Substitutions in a nanobody designed against SRP9

The target was the eukaryotic signal recognition particle 9 kDa protein (SRP9): MYIEDWDEFYDKSEQLYRTDPKRTRFSFKFRHVEGKVVLKVTNDTVNLKFQTDKENDFKRIDQINSLFFRLTTEQ

The starting binder was a 125-residue nanobody: EVQLLESGGGLVQPGGSLRLSCAASGRTSSILPTGWFRQAPGKGREFVATISWILGSTYYGDSVKGRFTISRDNSKNTAYLQMNSLRAEDTAVYYCAARVTIRRDDGEYEPEQYWGQGTQVTVSS

The two are predicted to dock like this:
């Protein structure tokens, strides 16, 4: 499921982790031709995806990594 | 593959300062997103601070904001936690963690999290 709004993607990713912390994980892929990154947060049942733009791709990777750092220690 | 070694813990008086270090070794050639966490006896693990992978953005737990500073030295693969104005409630085992990005066979990059063994910080008269 592609989410077009960053704040929605971030909030739903956090919500998915809090619901299913054992299986929820983050990954990303580069789309080299367009210089874009596709972020994925999934627990194998729910698949959340967000495509960055060139101006924000590293910022968004950093933001999700930092979210997962914080979430994994609050358990 | 990746090993994290904390150092710099010890006994300090209230109001004092300590600097913790987290050195990363193993098969890593890149800057690592790093975090510090702590656990007091009989308590759950508490988030202290993180520094992000690419931009170096810092985030702090509310209980340490303004007193602690996370930084890194990329040439040494080391992150630091400067702890100032220490209080008795800062007494805990402090752990560092890092997230190493693993490239999978299908071209996906997946962060994997590693933990250090911990270093004791004791704040007491």

The site combined a helical face of the target, from Phe58 to Arg70, with the strand from Phe26 to Phe30 and nearby Lys40. The binder's CDR2 lay against the helix near Asp62, while CDR3 paired with the strand and reached across to Phe69. Numbering is sequential along each chain, with no antibody scheme applied.

All structures and outcomes here were computed, with nothing measured in the lab. Each variant was built on and compared with the reference, the best design up to that point.

Predicted affinity following T50S turned out higher. Serine still touched target Phe69, and the binder's Pro33 and Arg99 picked up target Asn65 and Phe68. Removing the threonine methyl may have let the helix settle more comfortably. This variant became the reference.

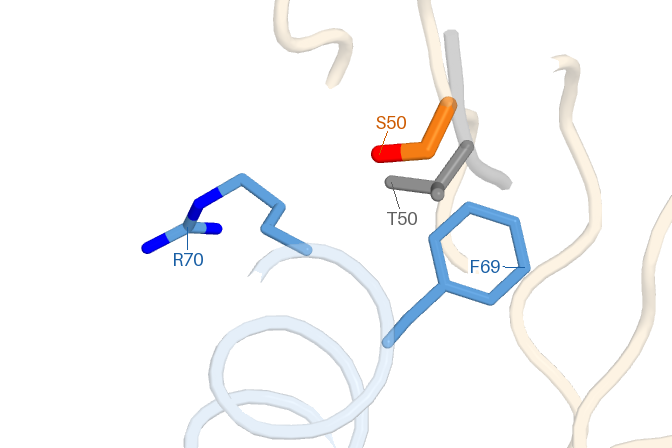
T50S near target Phe69 and Arg70, with the old side chain gray, the new one orange and target residues blue. In every panel, a dashed line is a polar contact in that particular model; the description keeps to bonds found in a majority of the models.

The next variant combined R99A, P111F and Q113V in CDR3, and its modelled hold on the target was looser. Phe111 gained a backbone hydrogen bond with target Phe26, but Ala99 lost the bond to target Asn65, and Val113 the bond to the backbone of target Thr72. The new aromatic packing apparently did not cover those losses.

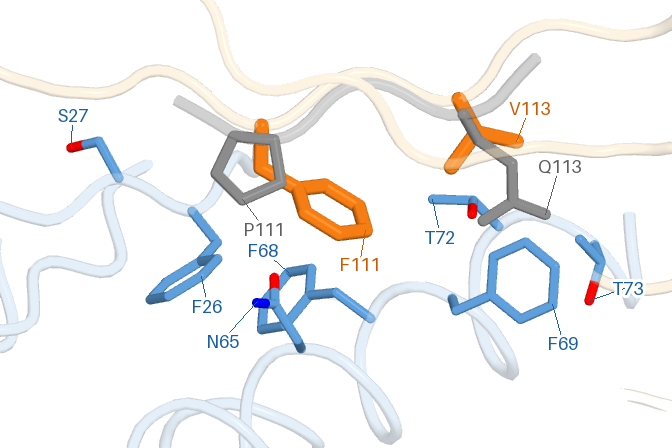
P111F and Q113V with target Phe26, Asn65, Phe68, Phe69 and Thr72.

Carrying G35A, S50Y and Y109R, the binder was predicted to bind less readily. Ala35 and Tyr50 both lay against target Phe69, Tyr50 hydrogen-bonded to target Ser66, and Arg109 kept the tyrosine's strand contacts. Framework Phe47 lost target Phe69, hinting at crowding there, though the three effects could not be separated.

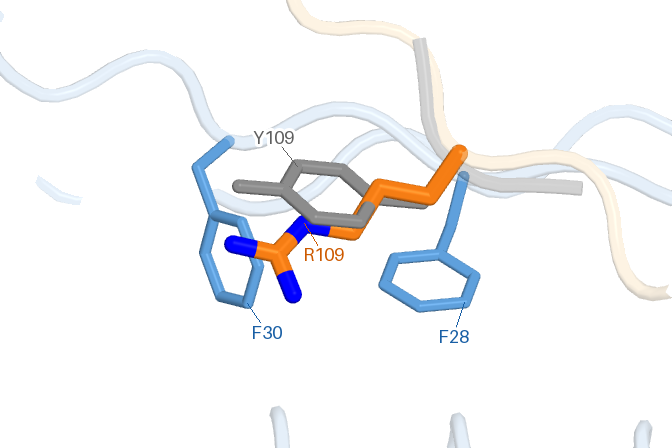
Y109R beside target Phe28 and Phe30.

With Q113F introduced, predicted affinity fell. The glutamine had touched target Phe69 and Thr72 and hydrogen-bonded to the Thr72 backbone. The phenylalanine, whose ring cannot make that bond, kept only Phe69, and the binder's Pro33 and Phe37 came away from that residue.

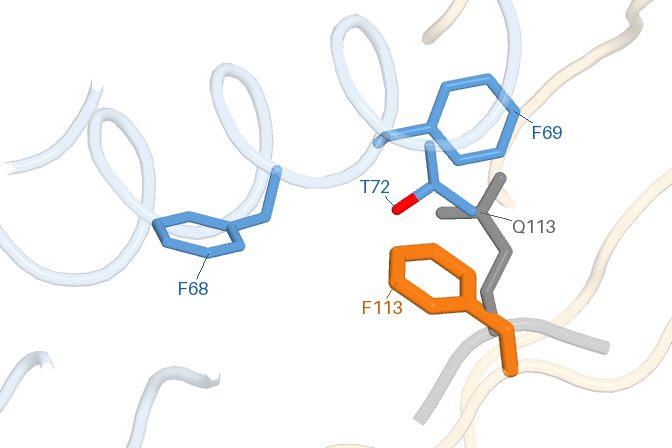
Q113F with target Phe68, Phe69 and Thr72.

The variant with A97G, A98V and Y109F showed no real change in computed affinity. Gly97 largely gave up target Phe69, and Val98 made no lasting contact. Phe109 preserved the backbone pairing with target Phe28 and the packing on Phe28 and Phe30, suggesting that the tyrosine hydroxyl was dispensable. The reference stayed as it was.

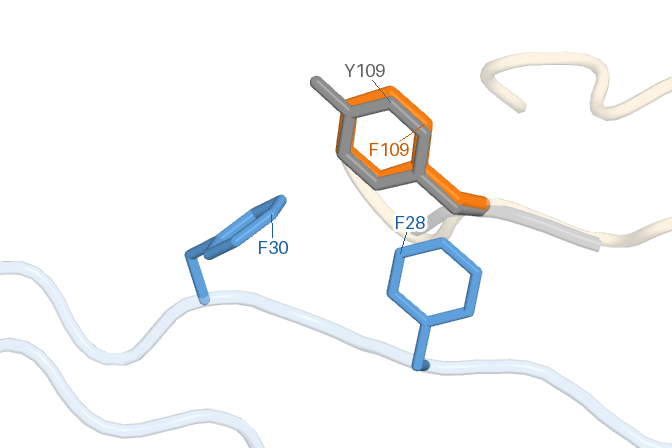
Y109F beside target Phe28 and Phe30.

Predicted affinity following L55F, Y59K and R99A came out lower. Phe55 spread from target Lys59 onto Phe58 and Asp62. However, Lys59 of the binder left the tyrosine's place against target Ser66 and Arg70, and Ala99 lost hold of the target altogether. Either loss could have outweighed the gain.

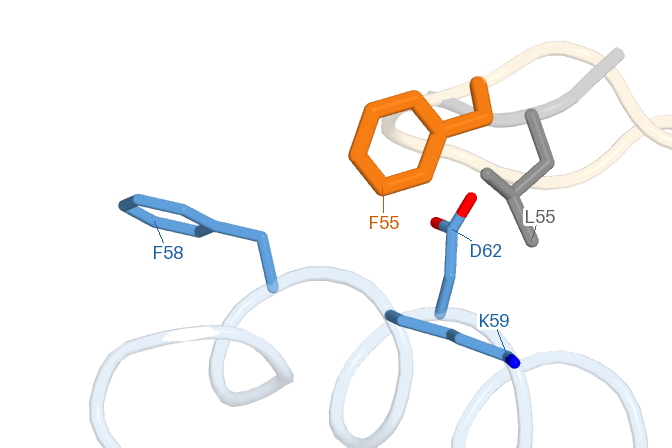
L55F with target Phe58, Lys59 and Asp62.

I31K, L55K and Y59N together loosened the modelled hold. The binder's Lys31 and Asn59 found no stable partners, and Lys55 exchanged packing on target Lys59 for a backbone hydrogen bond to Asp62. Replacing hydrophobic and aromatic side chains with polar ones probably left the helix less well covered.

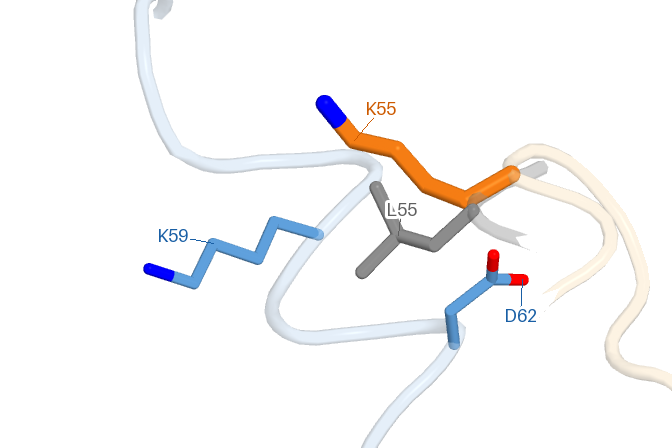
L55K near target Lys59 and Asp62.

With S52T, the binder was expected to bind about as before. The serine's hydrogen bond to target Asp62 gave way to threonine packing on the same residue, seemingly an even trade. The substitution was not kept.

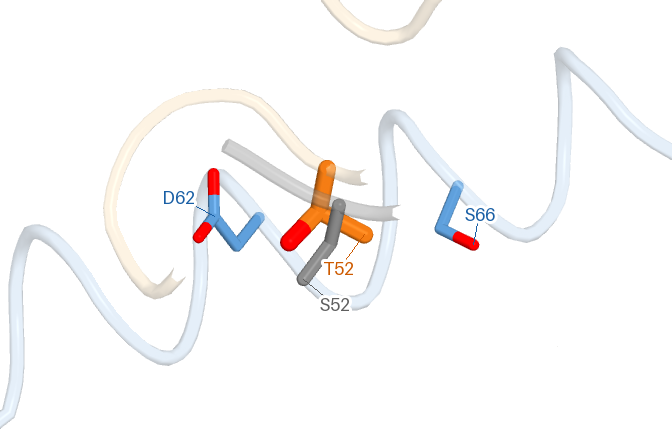
S52T near target Asp62 and Ser66.

When P33L, P111L and Q113F were introduced, predicted affinity rose. Leu33 lay on target Ser66 and Phe69, Leu111 on target Phe26 and Phe28, and the binder's Leu32 now reached Phe28 too. Phe113 touched both target Phe69 and Thr72. Since Q113F alone had been unfavorable, the gain presumably depended on replacing one or both prolines, perhaps by freeing the loops to fit. All three were carried into the new reference.

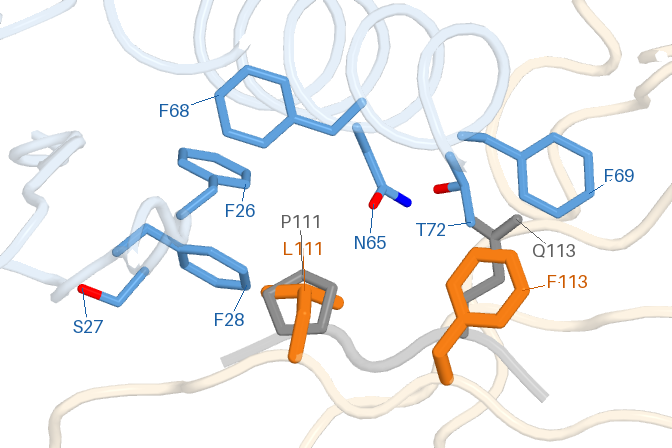
P111L and Q113F with target Phe26, Phe28, Asn65, Phe69 and Thr72.

The variant with I54P, T101V and G107T showed a large loss in computed affinity. Val101 stayed on target Phe28 and Thr107 met target Lys29, but Pro54 lost target Phe58, and the binder's Asp106 lost its backbone hydrogen bond to Lys29. Adding a proline and removing a glycine both restrict the backbone, so either loop may have been distorted.

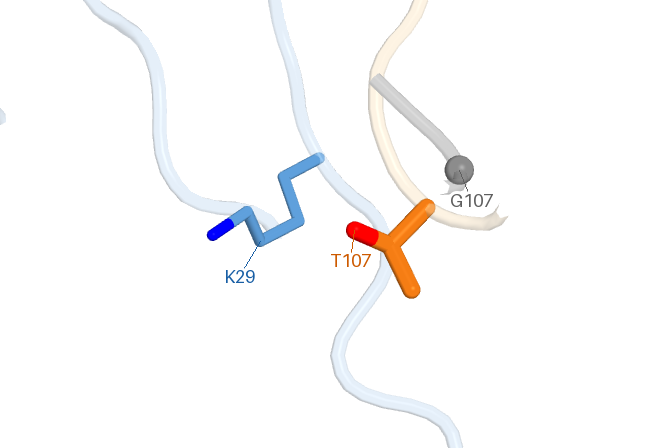
G107T beside target Lys29.

Predicted affinity following L32D, L55D and L111F was far lower. The model no longer placed the binder reliably, so there were no new contacts to read. The three leucines had covered target Phe26, Phe28, Phe58, Lys59 and Asp62. Carboxylates would plausibly be unwelcome against aromatic rings or beside Asp62, though no single substitution could be blamed.

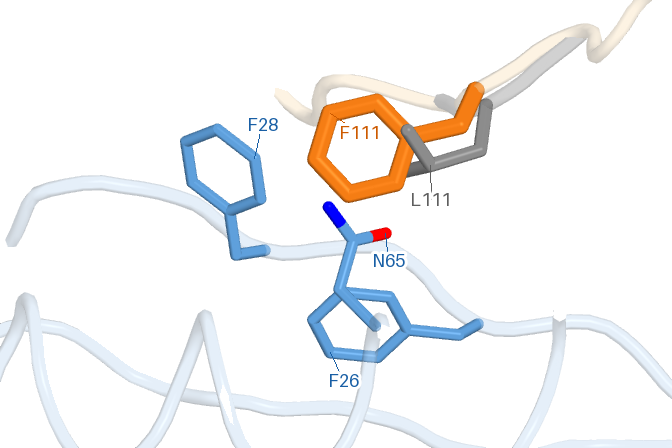
L111F with target Phe26, Phe28 and Asn65.

Y109R, this time alone, made the modelled hold looser. Arginine kept the backbone pairing and packing with target Phe28 but lost Phe30. It had retained that contact in the earlier combination, so the more general inference is that a flexible, charged side chain suited this aromatic patch less well than a ring.

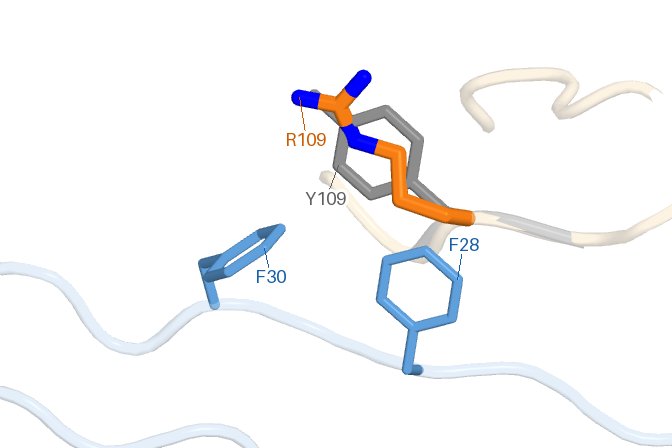
Y109R with target Phe28 and Phe30.

Given S52T, I54R and E110Q, the binder was predicted to bind more readily. Thr52 both hydrogen-bonded to and packed against target Asp62, Arg54 took over the isoleucine's contact with target Phe58, and Gln110 only grazed the strand, as glutamate had. S52T alone had been neutral on an earlier reference. The more positive charge may have helped near Asp62, but no new salt bridge appeared, and the contacts did not settle the cause. This variant became the reference.

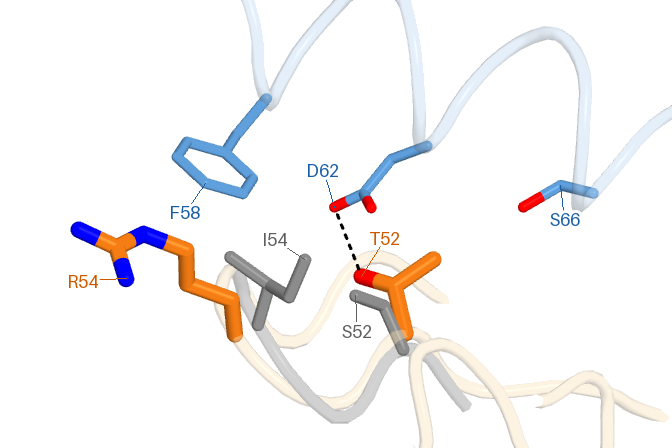
S52T and I54R with target Phe58, Asp62 and Ser66.

With T101S introduced, predicted affinity held steady. Serine lost the threonine's contact with target Phe28, which may have mattered little because other binder residues also covered that ring. The reference kept Thr101.

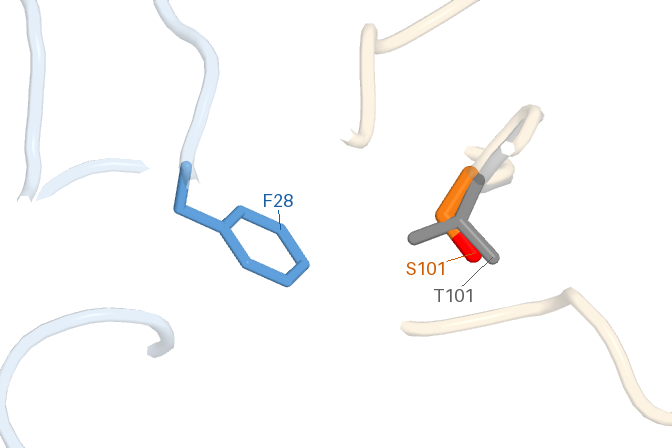
T101S near target Phe28.

Variant R99Q showed a loss in computed affinity. Arginine had hydrogen-bonded to target Asn65 and lain against both it and Phe69. The shorter glutamine kept Phe69 and bonded to the Asn65 backbone, but no longer packed on Asn65. Together with the two variants containing R99A, this suggested that arginine's reach and polar tip both mattered.

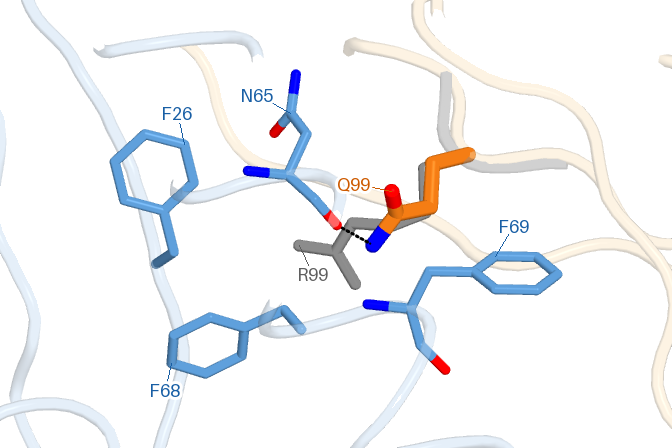
R99Q with target Phe26, Asn65, Phe68 and Phe69.

Predicted affinity following G35S turned out far lower, and no dependable binding arrangement emerged. The glycine had only brushed target Phe69, so its value probably lay in the room it left, consistent with the earlier loss in the variant containing G35A.

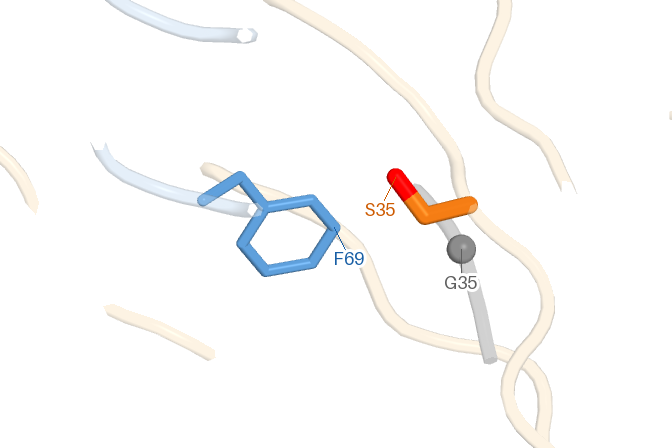
G35S near target Phe69.

The best design overall carried P33L, T50S, S52T, I54R, E110Q, P111L and Q113F. Its interface was confidently modelled, and it was predicted to bind far better than the starting nanobody: EVQLLESGGGLVQPGGSLRLSCAASGRTSSILLTGWFRQAPGKGREFVASITWRLGSTYYGDSVKGRFTISRDNSKNTAYLQMNSLRAEDTAVYYCAARVTIRRDDGEYQLEFYWGQGTQVTVSS

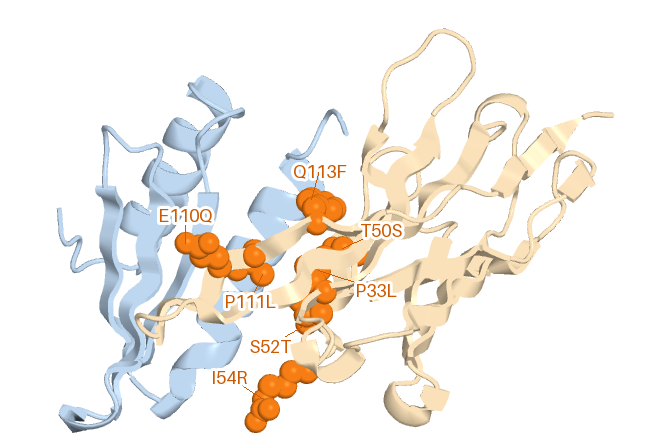
The final complex, with the target pale blue, the binder pale orange and side chains that differ from the start as orange spheres.

For this target, the predictions favor a binder that surrounds Phe69 without crowding it. Gly35 and Ser50 left space, while the binder's Leu33, Phe37, Phe47 and Phe113 supplied hydrophobic walls, the last favorable only alongside the two new leucines. Along the helix, they favor arginine at binder position 99 for target Asn65, a small hydroxyl side chain at 52 for target Asp62, and leucine at 55 and tyrosine at 59 as cover, although those two were changed only in combinations. Against the strand, they favor backbone pairing with target Phe28, an aromatic ring at binder position 109, and leucines at 32 and 111. The binder's Glu108 also formed a salt bridge with target Lys40, but was never varied.

The predictions argue against a side chain at binder position 35, a shorter one at 99, and arginine at 109. More tentatively, they disfavor bulk at 50, aspartate at 32 or 55, and backbone restriction at 54 or 107.